The surface this antibody Fv covers on its target, a blue (type 1) copper domain-containing protein, is a patch of strands and loops that mixes acidic, basic and nonpolar side chains.

Target sequence: MSRQDSRKGRAPVLALLLALAPMASTAWAAEHEVQILKYTFTPGELTIKPGDTVTWLNVEKRVSHSVLFIATGEESERFFPGEQWSRTFDQAGRFDYRCGPHPEMKGAVIVAP

Starting binder: VH: QVQLQESGPGLVKPSETLSLTCTVSGFLIRNYVWHWVRQAPGKGLEWLGVITPKLGTKYNTPFTSRLTISVDTSKNQFSLKLSSVTAADTAVYYCARGKQGAFDHWGQGTLVTVSS VL: EIVLTQSPDFQSVTPKEKVTITCRASQSIDDLLHWYQQKPDQSPKLLIKHASTLVSGIPSRFSGSGSGTDFTLTINSLEAEDAATYYCQQIDGLIATFGQGTKLEIK

This is the structural model for those sequences.
């Protein structure tokens, strides 16, 4: 009476797990928009992923604005109604900012791991 | 080195559509606002309209029924179509970049003549 | 609509003189007034933005002043190459208007 060996079915499971890991790393960077109207950044807080780009669009009638990052002191050029400014964020963290000429106008970009 | 260059037919028949394209090099078109301006022979500058890539268009009031301005961000171009033209539409047509409310870069201009 | 009215329409001028051109807006535009020079058969060239800011590369004999409704372009010590037509321009809510132009000729 010969006995059948059932132990050979376990090797394929390990190979399947290795094949799935590389596909998770192929996501494309996204673009996000912050609109500026009535001295307000909308959304006021924006959560993005590393590698994403944020574009600030000035929708005011007359007033120019800028984006001044509080921790570094880096400031965009001023951009006027209908104009925009963009920045790509590669590092996780919280990036608090304000308008340079209008210090009460505040916002944040949160880059989630 | 930044250039704006108008292109299109220099002669258009009455009642037909005038069509021009402005090709932009040295800037990303999505970052600024873009204008069309014309000048009839011996006359002053006349603003026609503006396009922003994300906020759309605004037109000078006399042209709202005849004028279409469009943008193709993949080609870095914006265009003008003016329908139902007459001899009064004979002019040099300029494209221009808007920055900080001023027009700091202009194309060389192209004369369009409306004639039978 | 904001109307810009220039004065004079035409001026015959002598080299080395000071020349003043005015632009009046039909309503306040703060300092958002710009000046252009256009020579025969050429595109307009931006001289001054925001009433008084001289554009890089423009000779220092050009200056601008004003705010609200009354604006002035000044050419201190006119040169022969300054013979041109000058325009003011504003933009409000993405809608632009030009003044009618001021033509300067050399005597």
């Amino acid at each position: 009476m010969s006995r059948q060996d059932s132990r050979k079915g376990r090797a394929p499971v390990l190979a399947l797990l290795l094949a799935l890991a590389p596909m998770a790393s192929t996501a494309w960077a996204a673009e996000h928009e912050v609109q500026i109207l009535k001295y307000t950044f909308t959304p006021g807080e924006l959560t993005i992923k590393p590698g994403d780009t944020v574009t600030w669009l000035n929708v005011e009638k007359r007033v120019s604005h800028s984006v001044l990052f509080i921790a570094t002191g880096e400031e965009s050029e001023r951009f006027f109604p209908g104009e925009q400014w963009s920045r790509t964020f590669d590092q996780a963290g919280r990036f608090d900012y304000r308008c340079g000429p209008h210090p009460e106008m505040k916002g944040a970009v949160i880059v989630a791991p | 080195q930044v250039q704006l260059q108008e292109s299109g037919p220099g002669l258009v028949k009455p009642s037909e559509t005038l069509s021009l394209t402005c090709t932009v090099s040295g800037f990303l078109i999505r970052n600024y606002v873009w204008h069309w301006v014309r000048q009839a022979p011996g006359k002053g500058l006349e603003w026609l309209g503006v396009i922003t890539p994300k906020l759309g268009t605004k037109y000078n009031t006399p042209f709202t029924s005849r004028l279409t301005i469009s943008v193709d961000t993949s080609k870095n171009q914006f265009s003008l179509k003016l329908s139902s033209v007459t001899a009064a539409d004979t002019a040099v047509y300029y494209c221009a970049r808007g920055k900080q409310g001023a027009f700091d870069h202009w194309g060389q201009g192209t004369l369009v003549t409306v004639s039978s | 609509e904001i109307v810009l009215t220039q004065s004079p329409d035409f001026q015959s001028v002598t080299p080395k003189e000071k020349v003043t051109i005015t632009c009046r807006a039909s309503q306040s535009i703060d300092d958002l007034l710009h000046w252009y020079q256009q020579k025969p058969d050429q595109s307009p060239k931006l001289l001054i933005k925001h009433a008084s800011t001289l554009v890089s590369g423009i000779p220092s004999r050009f200056s601008g002043s004003g705010s609200g409704t009354d604006f002035t372009l000044t050419i201190n010590s006119l040169e022969a190459e300054d013979a041109a037509t000058y325009y003011c321009q504003q933009i409000d809510g993405l809608i632009a208007t030009f003044g009618q132009g001021t033509k300067l000729e050399i005597k």

HC and LC mark the binder's heavy- and light-chain residues, numbered sequentially along each chain. All structures and outcomes come from computation, with none measured by experiment.

## Phenylalanine at LC 50

LC His50 rests against target Phe80. Is phenylalanine in its place a predicted downgrade from the starting design? No, it is essentially a lateral move, and histidine stays. The new ring also meets Phe80, so either ring appears to serve.

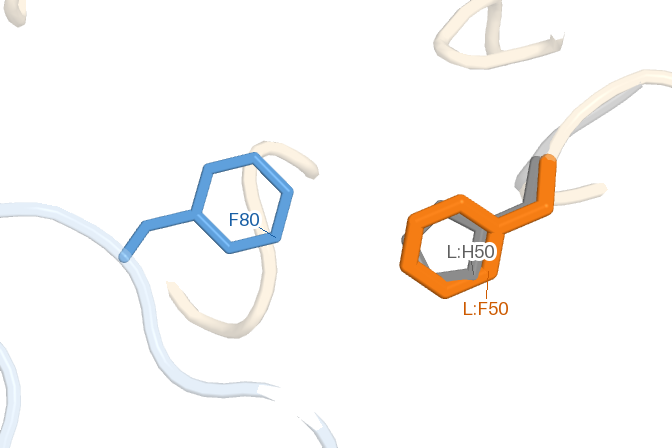
Phenylalanine (orange) in place of LC His50 (gray, overlaid on the new pose), with target Phe80 (blue). Only one of the repeated predictions is pictured each time, with dashes for its possible hydrogen bonds; only those that persist from model to model count as bonds in the text.

## Lysine at LC 53

LC Thr53 has no stable contact with the target. Does the variant with lysine in its place lose or gain predicted affinity? It does neither, and is set aside. Lysine finds no partner either, which probably explains the tie.

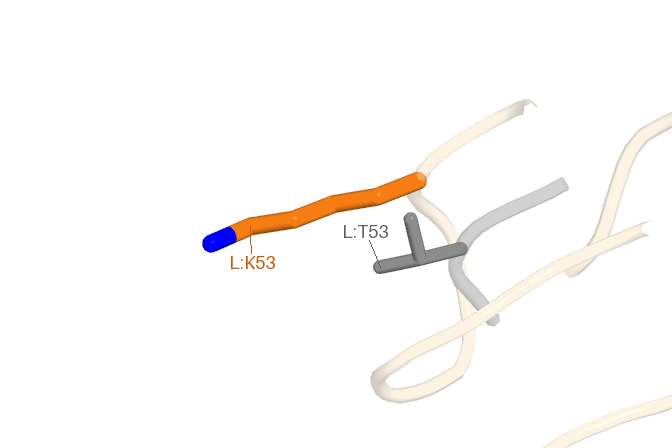
Lysine in place of LC Thr53, with no target residue close enough to show.

## Leucine at HC 52

HC Thr52 only grazes target Gly82. What effect does leucine in its place have on modelled affinity? It decreases, so threonine stays. Leucine presses against Gly82 and the HC Gly101 backbone gains a hydrogen bond to target Glu83, but HC Lys54 loses its salt bridge to target Glu33. Leucine may be too large to fit without disturbing its neighbours.

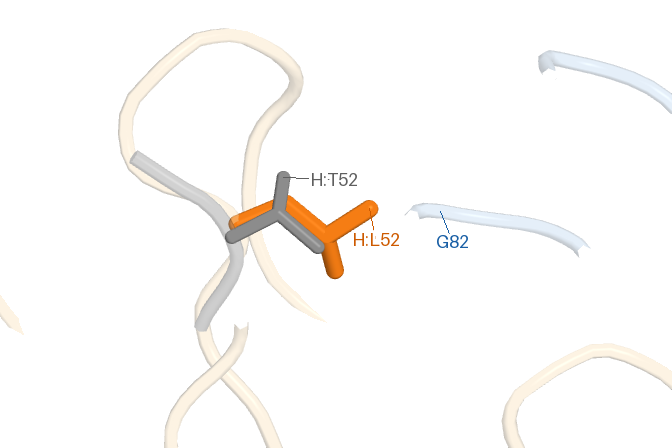
Leucine in place of HC Thr52, with target Gly82.

## Leucine at LC 28

LC Ser28 brushes target Arg62. Is leucine in its place predicted to be affinity-enhancing, affinity-reducing or affinity-neutral? It comes out neutral and is not kept. Leucine makes no lasting contact, suggesting that serine's light touch contributes little.

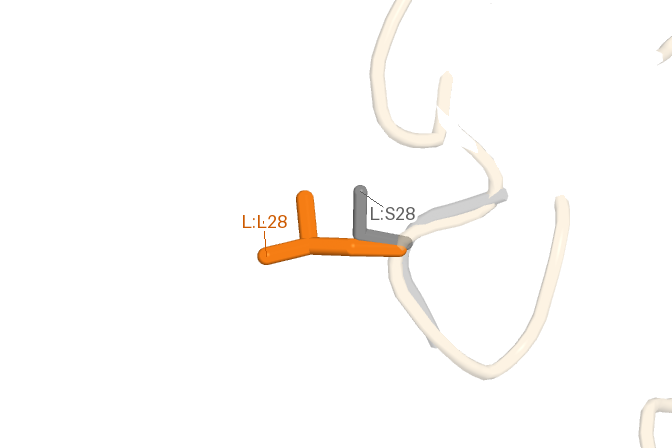
Leucine in place of LC Ser28, overlaid, with no target residue in range.

## Aspartate at HC 54

HC Lys54 forms a salt bridge with target Glu33 and lies against target Leu57. Does aspartate in its place improve predicted binding, or is it a liability? It is a severe liability, and lysine stays. The variant cannot be placed reliably on the target, so its contacts are unknown. A short acidic side chain would plausibly repel Glu33 and give up the packing that lysine's long stem provides.

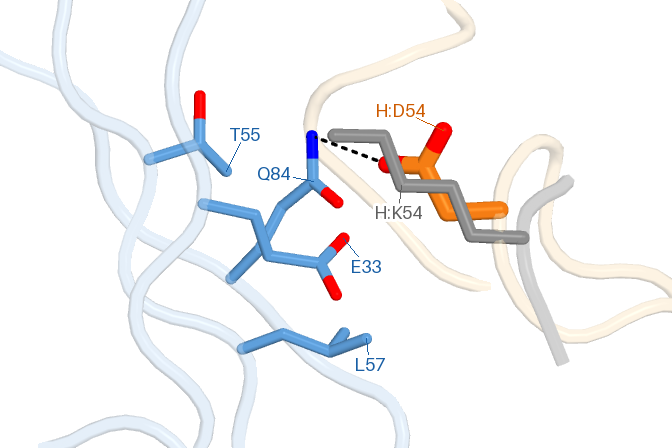
Aspartate in place of HC Lys54, with target Glu33, Thr55, Leu57 and Gln84.

## Lysine at LC 30

LC Asp30 has no consistent partner on the target. Which way does computed affinity move with lysine in its place? It stays put, and aspartate remains. Lysine is also unengaged, which is probably why this charge reversal is tolerated.

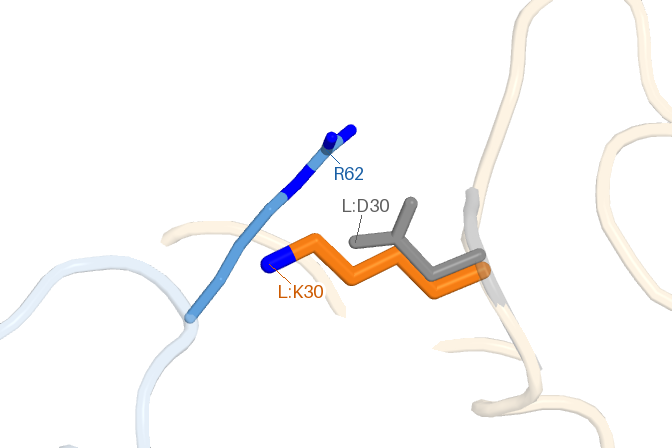
Lysine in place of LC Asp30, with target Arg62.

## Aspartate at LC 93

LC Gly93 just reaches target Lys61. Should aspartate in its place be considered a predicted downgrade? No, it is an upgrade, and becomes the running best. Aspartate settles against Lys61, their backbones share a hydrogen bond, and LC Asp30 gains a salt bridge to target Arg62. The benefit may come from adding a polar side chain compatible with this basic loop.

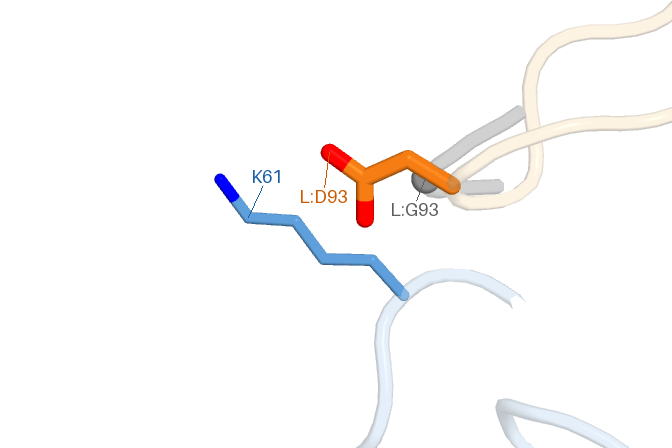
Aspartate in place of LC Gly93, with target Lys61.

## Asparagine at LC 52

LC Ser52 does not reliably touch the target. With asparagine in its place, does the variant lose or gain predicted affinity against the running best? There is neither gain nor loss, so serine stays. Asparagine also seems to lie outside the interface.

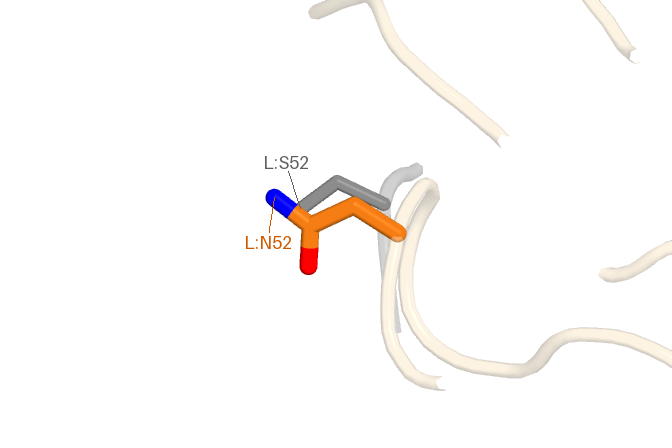
Asparagine in place of LC Ser52, with no target residue near enough to draw.

## Serine at HC 98

HC Gly98 skims target Glu83. How does serine in its place affect computed affinity? It increases, and the mutation joins the running best. Serine still only skims Glu83, although HC Val33 now rests against that residue. Meanwhile LC Ser28 and LC Asp30 lose their bonds to target Arg62, and LC His50 leaves target Phe80. These contacts do not clearly explain the gain.

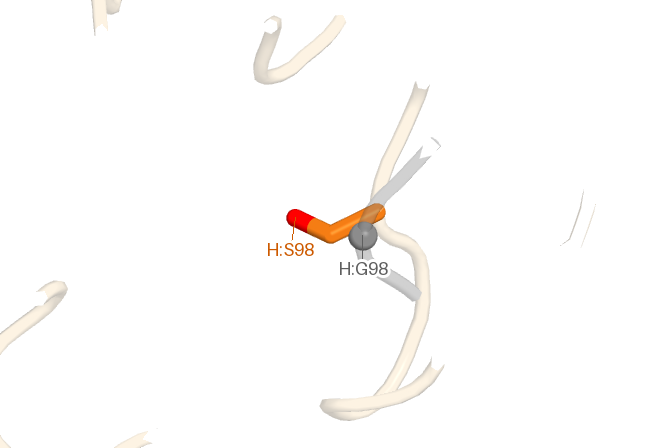
Serine in place of HC Gly98, with no target residue close enough to show.

## Arginine at LC 93

LC Asp93 lies against target Lys61, with a hydrogen bond between their backbones. Is arginine in its place expected to enhance affinity, reduce it or leave it alone? It is expected to reduce it, so aspartate stays. Arginine contacts target Lys61 and Arg62, but lacks the backbone bond and brings positive charge close to Arg62. Repulsion is the likely cost.

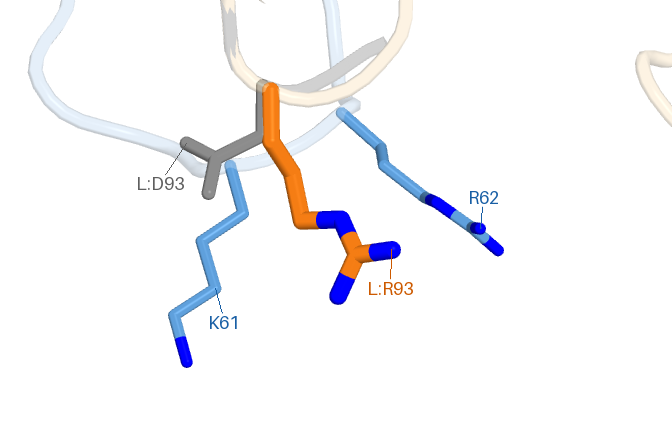
Arginine in place of LC Asp93, with target Lys61 and Arg62.

## Lysine at HC 30

In the running best, HC Arg30 forms a salt bridge with target Glu31. Does lysine in its place improve modelled binding, or is it a liability? It is neutral, and arginine stays. Lysine preserves the bridge, so either basic residue seems adequate. At target Arg62, LC Ser28 regains a backbone hydrogen bond while LC Asp92 loses its packing.

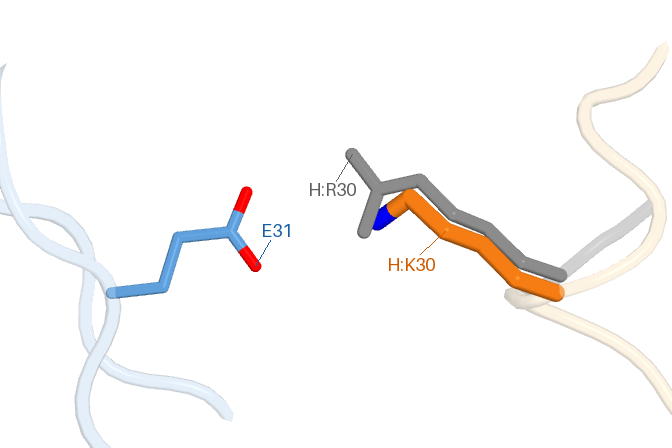
Lysine in place of HC Arg30, with target Glu31.

## Glutamine at LC 93

LC Asp93 holds target Lys61 through packing and a backbone hydrogen bond. Where does predicted affinity move with glutamine in its place? Nowhere, and the running best stands. Glutamine lies against target Lys61 and Arg62 without that bond. This suggests that contact free of repulsion is enough, and that negative charge is optional.

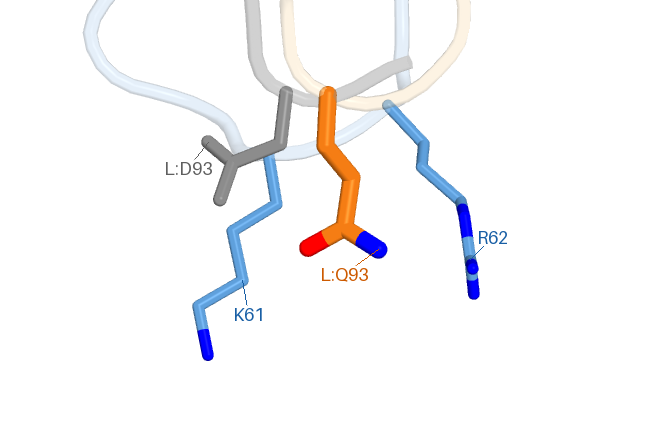
Glutamine in place of LC Asp93, with target Lys61 and Arg62.

## Tyrosine at HC 30

HC Arg30 pairs with the acidic target Glu31. Is tyrosine in its place a predicted downgrade from the running best? Yes, and it is dropped. Tyrosine merely brushes target Gln84, and the missing salt bridge probably accounts for the loss.

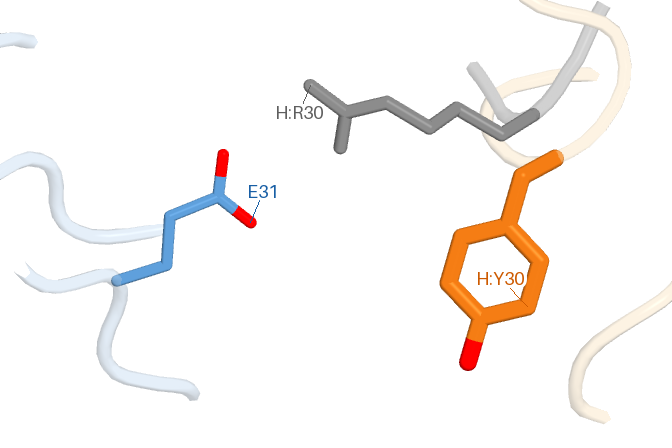
Tyrosine in place of HC Arg30, with target Glu31.

## Valine at HC 52

HC Thr52 makes only glancing contact with target Gly82. Does the variant with valine in its place lose or gain modelled affinity? It gains, and becomes the running best. Valine fits against Gly82 with no contacts lost elsewhere. Shaped like threonine but nonpolar, it probably adds packing without leucine's disruptive bulk.

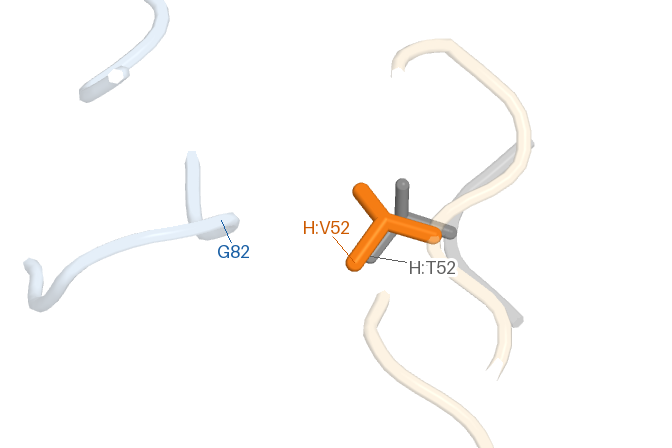
Valine in place of HC Thr52, with target Gly82.

## Glycine at LC 94

LC Leu94 lightly touches target Pro81 and Gly82. What does glycine in its place do to predicted affinity? It lowers it, so leucine stays. Glycine keeps no contact, though LC His50 returns to target Phe80. The light contacts may matter, or glycine may make the binder's loop too flexible.

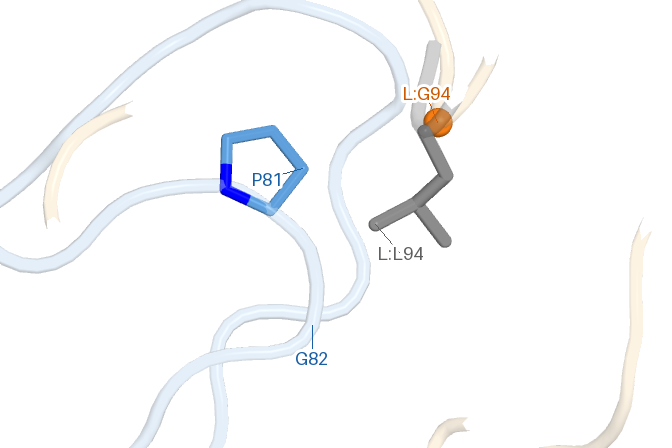
Glycine in place of LC Leu94, with target Pro81 and Gly82.

## Histidine at LC 92

LC Asp92 sits against target Arg62 and forms a salt bridge with it. Is histidine in its place computed to be affinity-enhancing, affinity-reducing or affinity-neutral? It comes out affinity-reducing and is not kept. Histidine still packs with Arg62 and hydrogen-bonds to it, and LC His50 regains target Phe80. A hydrogen bond is probably a poor substitute for the charge pair.

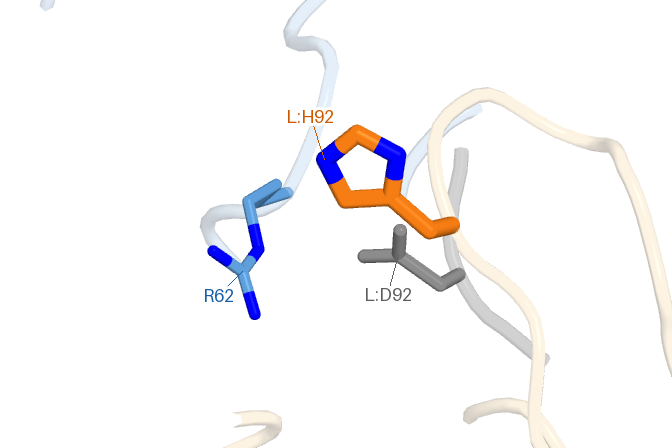
Histidine in place of LC Asp92, with target Arg62.

## Tyrosine at HC 98

HC Ser98 scarcely reaches target Glu83. Does tyrosine in its place improve predicted binding, or is it a liability? Neither, so serine stays. Tyrosine spreads across target Phe80, Pro81 and Glu83 and hydrogen-bonds to the Pro81 backbone. LC Leu32 moves from Phe80 to target Arg62, LC Asp30 regains its bridge to Arg62, and LC His50 meets Phe80 again. The cost of accommodating the ring may cancel the added contacts.

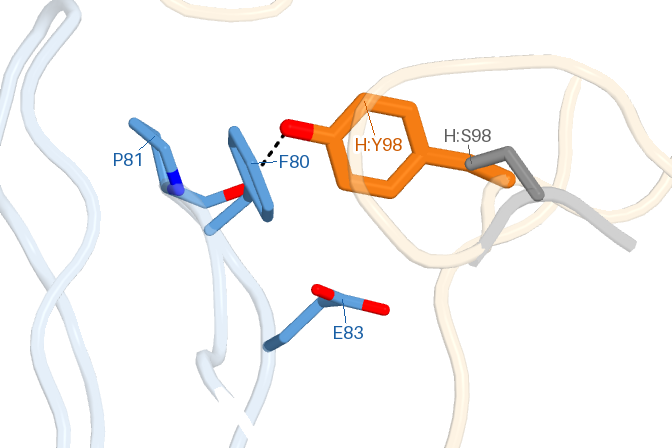
Tyrosine in place of HC Ser98, with target Phe80, Pro81 and Glu83.

## Leucine at HC 100

HC Gln100 hydrogen-bonds to the backbone of target Arg78, rests on target Phe80 and makes a backbone hydrogen bond to target Glu83. Which direction does computed affinity move with leucine in its place? Downward, and glutamine stays. Leucine keeps the Phe80 and Glu83 contacts, so the loss likely reflects its inability to bond to Arg78.

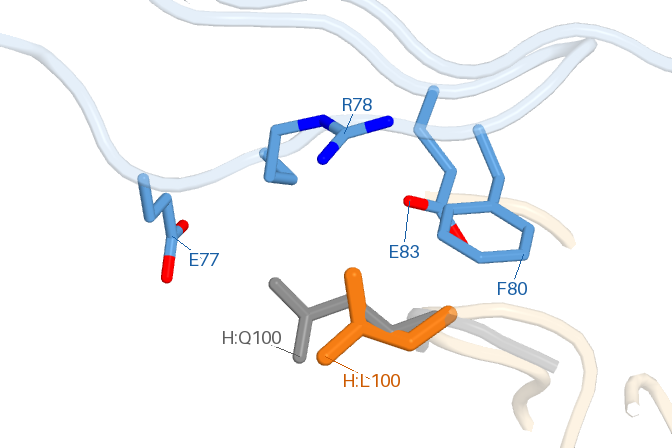
Leucine in place of HC Gln100, with target Glu77, Arg78, Phe80 and Glu83.

## The resulting design

Which variant is best overall? It carries aspartate in place of LC Gly93, serine in place of HC Gly98 and valine in place of HC Thr52, and it is predicted to bind far better than the starting design.

Final binder: VH: QVQLQESGPGLVKPSETLSLTCTVSGFLIRNYVWHWVRQAPGKGLEWLGVIVPKLGTKYNTPFTSRLTISVDTSKNQFSLKLSSVTAADTAVYYCARSKQGAFDHWGQGTLVTVSS VL: EIVLTQSPDFQSVTPKEKVTITCRASQSIDDLLHWYQQKPDQSPKLLIKHASTLVSGIPSRFSGSGSGTDFTLTINSLEAEDAATYYCQQIDDLIATFGQGTKLEIK

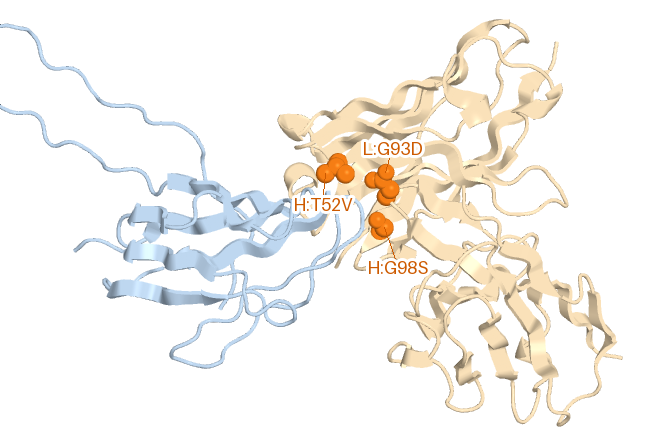
The final complex, with the target pale blue, the binder pale orange and the mutated side chains as orange spheres.

What does this target want from a binder? The predictions favor complementary charges: a basic residue at HC 30 for target Glu31, and LC Asp92 for target Arg62. They strongly prefer lysine to aspartate at HC 54, which starts out paired with target Glu33 and ends up hydrogen-bonded to target Gln84, resting on target Leu57 in both. HC Lys99 pairs with target Glu77, though no variant tests it.

Around target Phe80 to Glu83, the predictions favor a compact nonpolar valine at HC 52, a hydrogen-bonding glutamine at HC 100, and a side chain over glycine at HC 98 and LC 94. HC Val33, HC Leu55 and LC Leu32, all untested, supply further packing across the site. At LC 93, aspartate or glutamine suits the basic loop.

The predictions argue against bringing like charges together, giving up the salt bridges at HC 30 and LC 92, and overfilling HC 52. They show little to gain from the mutations tried at LC 28, 30, 50, 52 and 53, or from a large ring at HC 98 despite its extra contacts.